Biochemist: The target is Nephrocystin-3 from Astrocoeniina: MPIYRERLVDHPFTATILNNLSNNHRDLGEFDHAENYARQALDIRLELLADHRDTIKSLFDLGMALKANGKFREAKGFLELCKTMQEKVVNDKTLVKKTEEELRDVNRLLEMEQLQGVAKVCALF

The starting minibinder is: MTEDTKTRLLALFDRSRRSLIREVRDELDNGTLYPPDDEPFDSDEDSIAMADAQIATARDIYAEARAEVLA

In silico complex, binder last:
């Protein structure tokens, strides 16, 4: 996956394109590519420190790409940070509700993953 | 990646690219295109140059993404 060399030129616009690419890949089941594009978009927005709403969107999009890629613990971390910023920095209750729904789903998936791990250990005894 | 997935992905790229470029042109025409640091443009030529740079960037990134799909 290439690192985009022109990120210093018009960084906010580049991050938007990368988020679009991430969503395109996620919609079609290409989850590793979706995660990579979302990480690049987040890295750009964090470097800029320019817009709390753009950073919140990148955190959410990365969390969703990680969830789709089966990386549930990482997804939880980014979605929790996303929720914190939605509550405390921009105070957007509609976005908080959406993020809470996704966190409930990720927590359920984490519990299922942990139970499968316990079942495997128990089978060894 | 299946050939069907490649075809669908490239179609999504084209749609996303066209939509983004249309948005840039609409913002230029409506006078709502702003530089990244929120500084006013000194002239119409500066706003046109920024729009051209954004459109070129969109074309370059989507072309690289297309090449990645086809590789």
């Amino acid at each position: 996956m290439p690192i985009y060399r022109e990120r210093l030129v018009d960084h906010p616009f580049t991050a938007t394109i990368l988020n679009n690419l991430s969503n395109n890949h996620r919609d079609l089941g290409e989850f590793d590519h979706a995660e990579n594009y979302a990480r690049q978009a987040l890295d750009i927005r964090l470097e800029l420190l320019a817009d709390h709403r753009d950073t919140i969107k990148s955190l959410f999009d990365l969390g969703m790409a990680l969830k789709a890629n089966g990386k549930f613990r990482e997804a939880k971390g980014f979605l929790e940070l996303c929720k914190t910023m939605q509550e405390k920095v921009v105070n957007d209750k509609t976005l908080v509700k959406k993020t809470e729904e996704e966190l409930r789903d990720v927590n359920r998936l984490l519990e299922m993953e942990q139970l499968q791990g316990v079942a495997k250990v128990c089978a060894l005894f | 990646m299946t050939e069907d997935t490649k075809t669908r992905l490239l179609a999504l790229f084209d749609r996303s690219r066209r939509s983004l470029i249309r948005e840039v042109r609409d913002e230029l025409d409506n006078g709502t295109l702003y530089p990244p640091d929120d500084e006013p443009f000194d002239s119409d030529e500066d706003s046109i140059a920024m729009a051209d740079a954004q459109i070129a960037t969109a074309r370059d990134i989507y072309a690289e993404a297309r090449a990645e799909v086809l590789a």

Structural biologist: All structures and binding effects here are computed predictions, not measurements.

Biochemist: What happens to affinity when Ser16Asp + Ile61Leu is introduced into the binder?

Structural biologist: Predicted affinity rises, and this design becomes the incumbent, the base for further mutations. In binder helix 1, Asp16 keeps serine's hydrogen bond to target Asn24. In helix 2, Leu61 touches target Ile17, whereas isoleucine also reached Thr14. Binder Pro36 loses target Pro12. A carboxylate may accept the hydrogen bond better, but neither mutation can be credited alone.

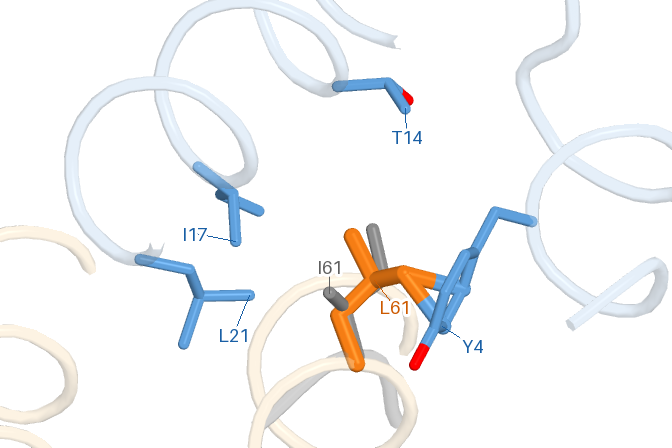
Ile61Leu beside target Thr14 and Ile17, with the old side chain gray, the new one orange and target residues blue. Each close-up shows one of several predicted models, with close polar atoms joined by dashes; only those that persist from model to model count as bonds in the text.

Biochemist: I'm deciding whether to order Leu9Asn. Does it bind better or worse than the incumbent?

Structural biologist: Far worse; predicted binding drops sharply. Leu9, in helix 1, nestles against target Asn24, His25 and Leu28, while the asparagine design cannot be placed reliably. A polar amide probably substitutes poorly for that hydrophobic packing.

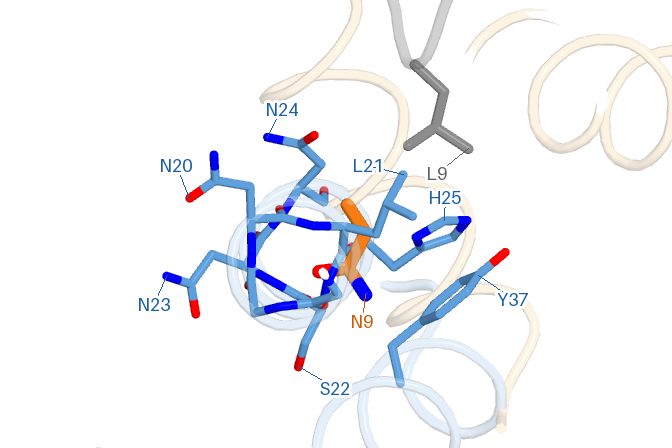
Leu9Asn laid onto the incumbent's pose, near target Leu21, Asn24 and His25.

Biochemist: With Met1Lys + Ala65Val, would the binder hold on more firmly?

Structural biologist: No, much less firmly in the prediction. At the binder's N-terminus, lysine loses methionine's contact with target Glu30. In helix 2, Val65 meets target Ile17, where alanine met Leu21. The binder shifts, gaining contacts elsewhere, but its Phe13 leaves target Asn24 and His25. Branched valine may fit poorly, though the two effects aren't separated.

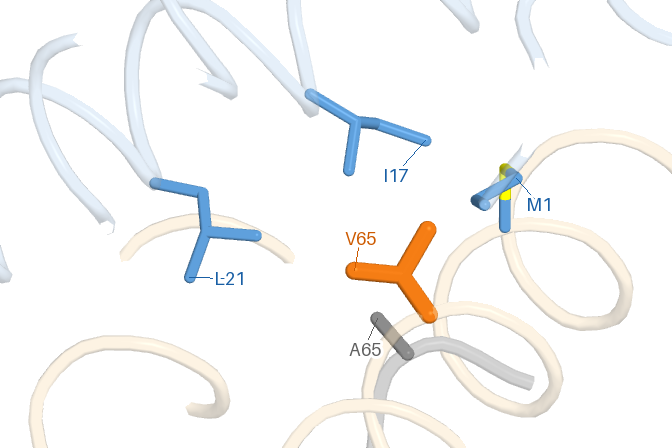
Ala65Val near target Ile17 and Leu21, with the old binder laid onto the new pose.

Biochemist: Where does Leu20Asn stand relative to the incumbent?

Structural biologist: About level in predicted binding, so leucine stays. This helix 1 residue only grazes target Thr16, Ile17 and Asn20, and asparagine rests against target Phe13 instead. There seems to be little packing to lose.

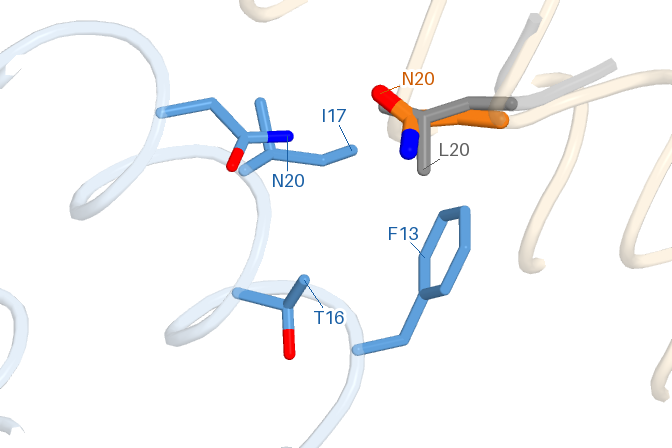
Leu20Asn with target Phe13, Thr16, Ile17 and Asn20.

Biochemist: What does the binder mutation Phe13His do to affinity?

Structural biologist: Predicted affinity falls steeply. The phenyl ring reaches from helix 1 across target Leu21, Asn24 and His25, and with histidine no dependable binding mode emerges. That patch apparently prefers the larger, less polar ring.

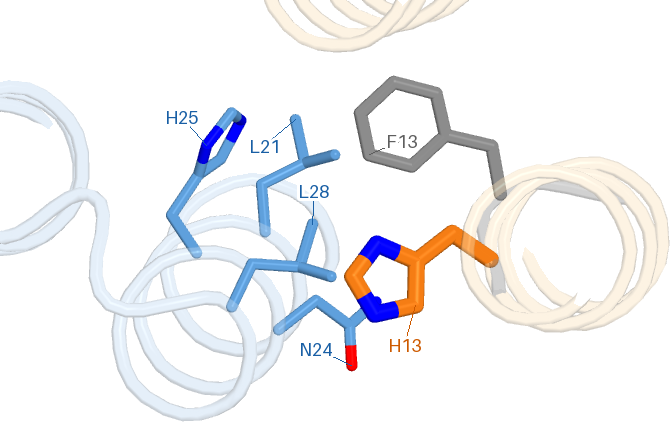
Binder Phe13His with target Leu21, Asn24, His25 and Leu28.

Biochemist: Would Leu12Ala + Ala53Leu bind better or worse?

Structural biologist: Neither; it is predicted to be about the same, and isn't kept. Shortening Leu12 in helix 1 gives up target Leu28 but retains Asn24. In helix 2, Leu53 lies against target Arg7 and Leu8, where alanine only brushed Leu8, and binder Thr57 gains a hydrogen bond to that leucine's backbone. Loss and gain may cancel.

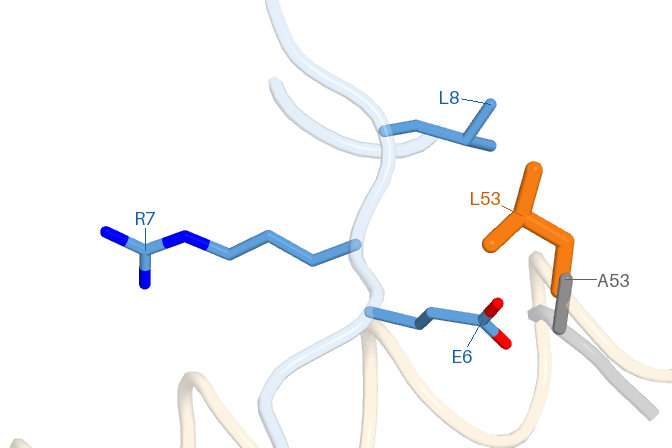
Ala53Leu beside target Glu6, Arg7 and Leu8.

Biochemist: Would Met1Asn + Ala58Phe give a firmer hold?

Structural biologist: No, the modelled hold is far weaker. Binder Met1 touches target Glu30, and Ala58, in helix 2, sits against target Phe13. The mutated binder's position is uncertain. A rigid ring at 58 might crowd the interface, but losing Met1 could also matter.

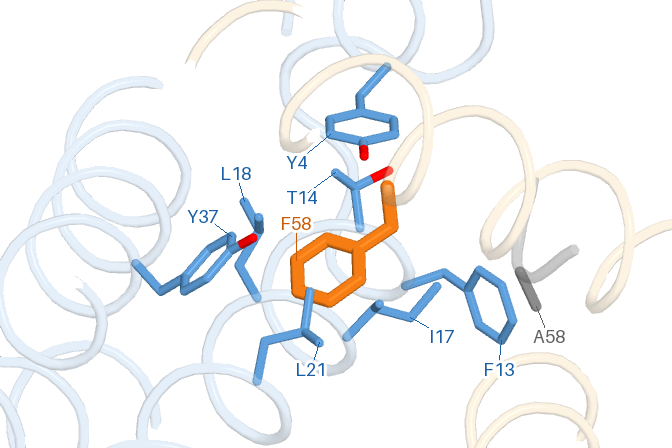
Ala58Phe laid onto the incumbent's pose, near target Phe13, Thr14 and Ile17.

Biochemist: How does Gln54Met compare with the incumbent?

Structural biologist: Level in predicted binding, so glutamine remains. Either side chain reaches from helix 2 to target Leu8 and Phe13, suggesting that glutamine already supplies the useful packing. A new hydrogen bond between binder Thr57 and target Arg5 brings no evident benefit.

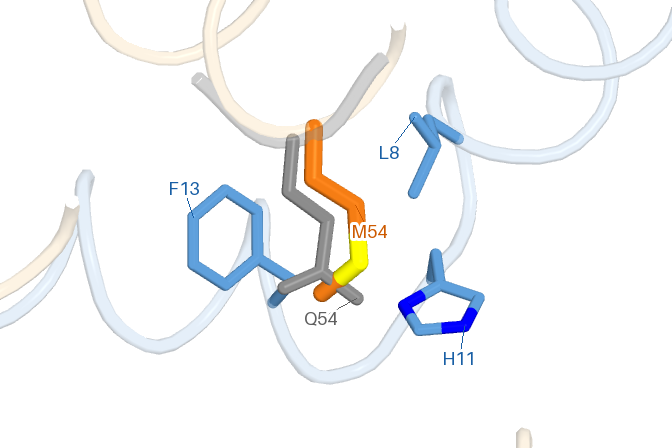
Gln54Met with target Leu8, His11 and Phe13.

Biochemist: What happens to affinity with Arg8Leu?

Structural biologist: It is predicted to fall. Both residues at this helix 1 position lean on target Leu28, so the contacts don't explain the drop. Arginine's charge or length may matter.

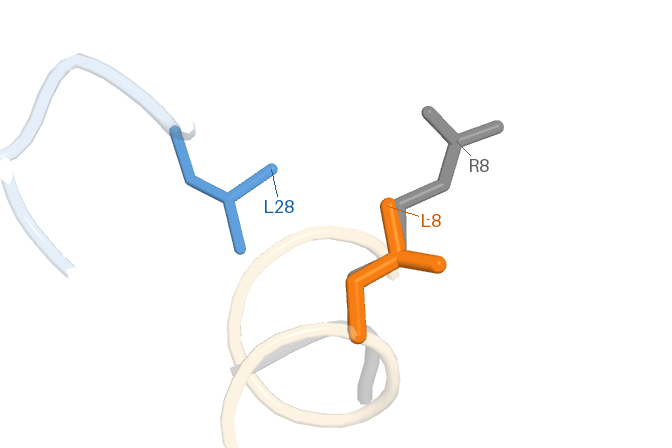
Arg8Leu beside target Leu28.

Biochemist: If I order Arg8Lys, should I expect better or worse binding?

Structural biologist: Neither; expect about the same, and Arg8 stays. Lysine also preserves the contact with target Leu28. Set beside leucine's result, this suggests a preference for a long, positively charged side chain.

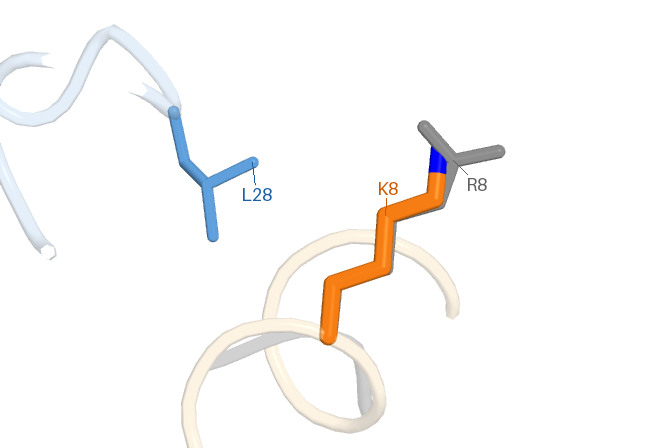
Arg8Lys beside target Leu28.

Biochemist: Would Ala58Met make the binder hold on more firmly?

Structural biologist: Yes, more firmly by prediction, and this becomes the incumbent. Alanine reaches only target Phe13, while methionine spans Phe13 and Ile17. Its flexible, nonpolar chain plausibly molds to that hydrophobic surface. The gain comes even though binder Phe13 loses target Asn24 and binder Val24 loses target Phe13.

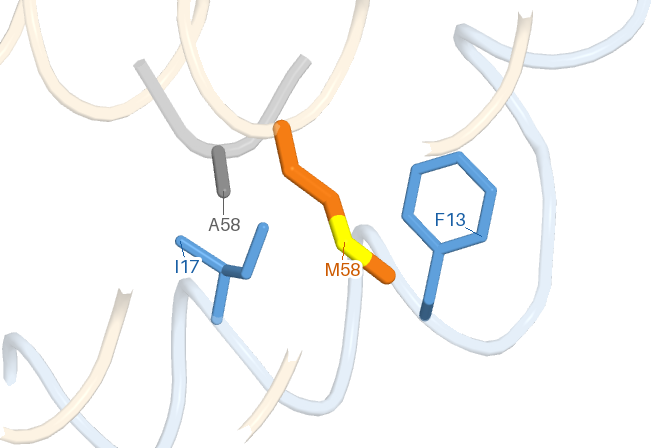
Ala58Met with target Phe13 and Ile17.

Biochemist: Where does Asp16Val stand against this incumbent?

Structural biologist: Far behind in predicted binding. Binder Asp16 hydrogen-bonds to target Asn24, which valine's side chain cannot do. That loss may be why the design finds no convincing placement.

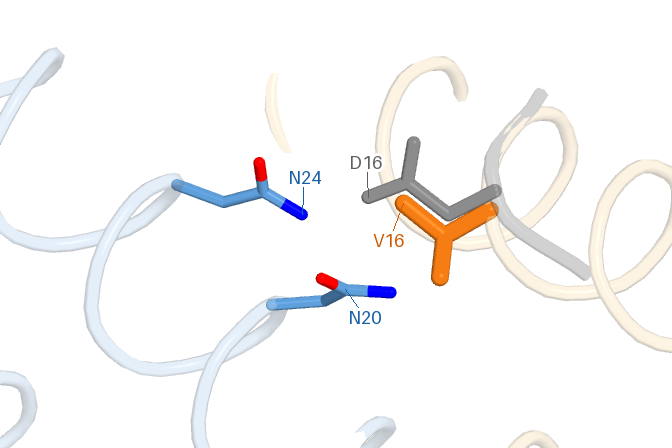
Asp16Val laid onto the incumbent's pose, near target Asn20 and Asn24.

Biochemist: How does affinity respond to Phe13Trp + Tyr62Gln in the binder?

Structural biologist: Computed affinity falls sharply. Binder Phe13 covers target Leu21 and His25, and Tyr62, in helix 2, covers target Ile17 and Leu21. With both changed, the arrangement is unresolved. Tryptophan could be too bulky, glutamine could lack the needed aromatic surface, or both.

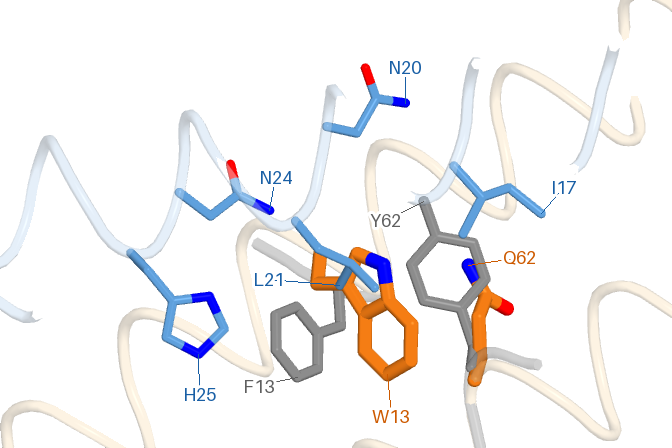
Phe13Trp + Tyr62Gln laid onto the incumbent's pose, near target Ile17, Leu21 and His25.

Biochemist: Does Glu27Lys + Met58Ala bind better or worse?

Structural biologist: Much worse, the prediction says. Back at alanine, binder position 58 merely skims target Phe13 and Ile17, although binder Phe13 and Val24 regain their lost contacts. Neither residue at 27, in helix 1, touches the target consistently. Losing methionine's packing probably hurts, given its earlier benefit, but the charge reversal may contribute.

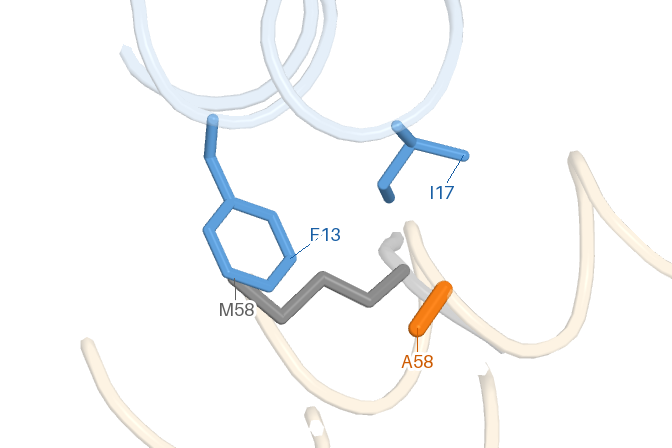
Met58Ala with target Phe13 and Ile17.

Biochemist: Would the grip be firmer with Asp16Lys?

Structural biologist: No, the predicted grip is far weaker. Aspartate can accept a hydrogen bond from target Asn24, whereas the longer, positive lysine side chain can only donate, and no reliable complex emerges. Together with valine, this suggests binder position 16 needs a short, polar residue.

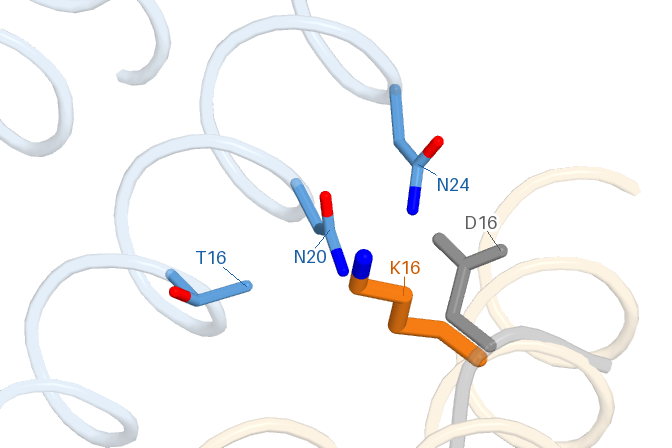
Asp16Lys laid onto the incumbent's pose, near target Thr16, Asn20 and Asn24.

Biochemist: Where does Glu68Tyr stand?

Structural biologist: Far behind the incumbent in modelled binding. Glu68, near the end of helix 2, hardly reaches target His33 and Tyr37. Tyrosine instead lies against target Met1 and Pro2, hydrogen-bonding to that methionine's backbone. These added contacts leave the drop unexplained.

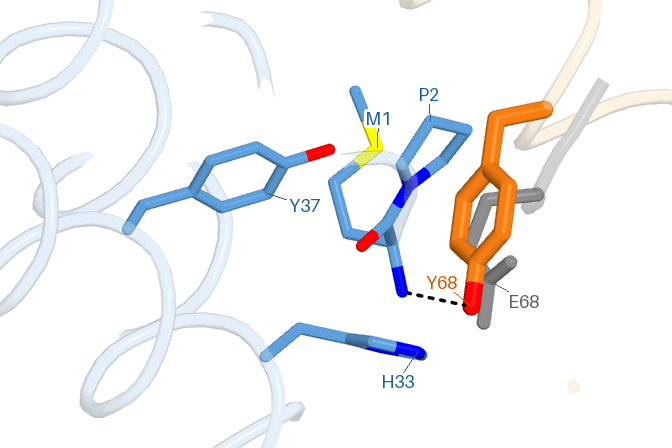
Glu68Tyr with target Met1, Pro2, His33 and Tyr37.

Biochemist: And what happens to affinity with Glu68Leu?

Structural biologist: Predicted affinity falls a long way. Glutamate's contact with target His33 and Tyr37 is slight, yet the leucine design has no trustworthy placement. Both replacements remove a negative charge, which may matter more here than direct packing.

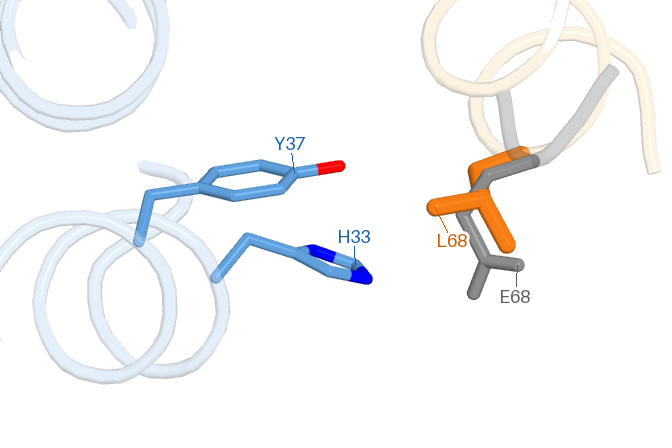
Glu68Leu near target His33 and Tyr37.

Biochemist: Which design comes out best overall?

Structural biologist: The one carrying Ser16Asp + Ala58Met + Ile61Leu. It is predicted to bind far better than the start, with a confidently modelled interface. Its sequence is: MTEDTKTRLLALFDRDRRSLIREVRDELDNGTLYPPDDEPFDSDEDSIAMADAQIATMRDLYAEARAEVLA

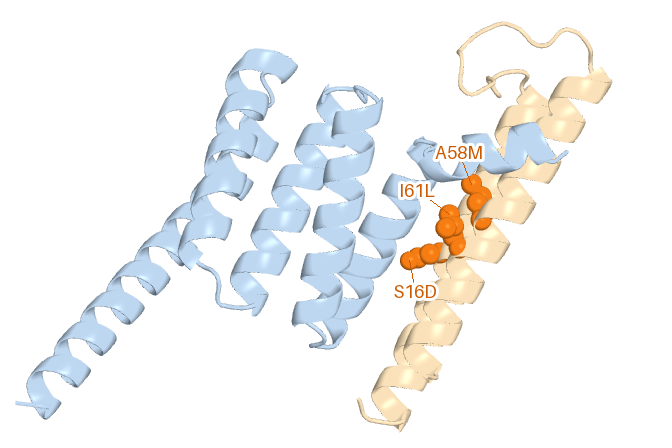
The whole final complex, with the target pale blue, the binder pale orange and side chains changed from the start as orange spheres.

Biochemist: So what does this target want from a binder?

Structural biologist: The predictions favor hydrophobic packing along target Phe13, Ile17, Leu21 and Leu28, plus a hydrogen bond to target Asn24. On binder helix 1, that means leucine at 9, phenylalanine at 13 and a short acceptor such as aspartate at 16, with arginine or lysine at 8. On helix 2, they favor flexible, nonpolar Met58 over target Phe13 and Ile17. Binder Leu61, Tyr62 and Ala65 continue the packing, and Asp60 forms a salt bridge with target Arg5, though none of these is tested alone.

Binder positions 20 and 54 tolerate the mutations tried. The predictions argue against polar replacements at 9 or 13, valine or lysine at 16, leucine at 8, and trading Glu68 for a hydrophobic or aromatic residue, even one that adds contacts.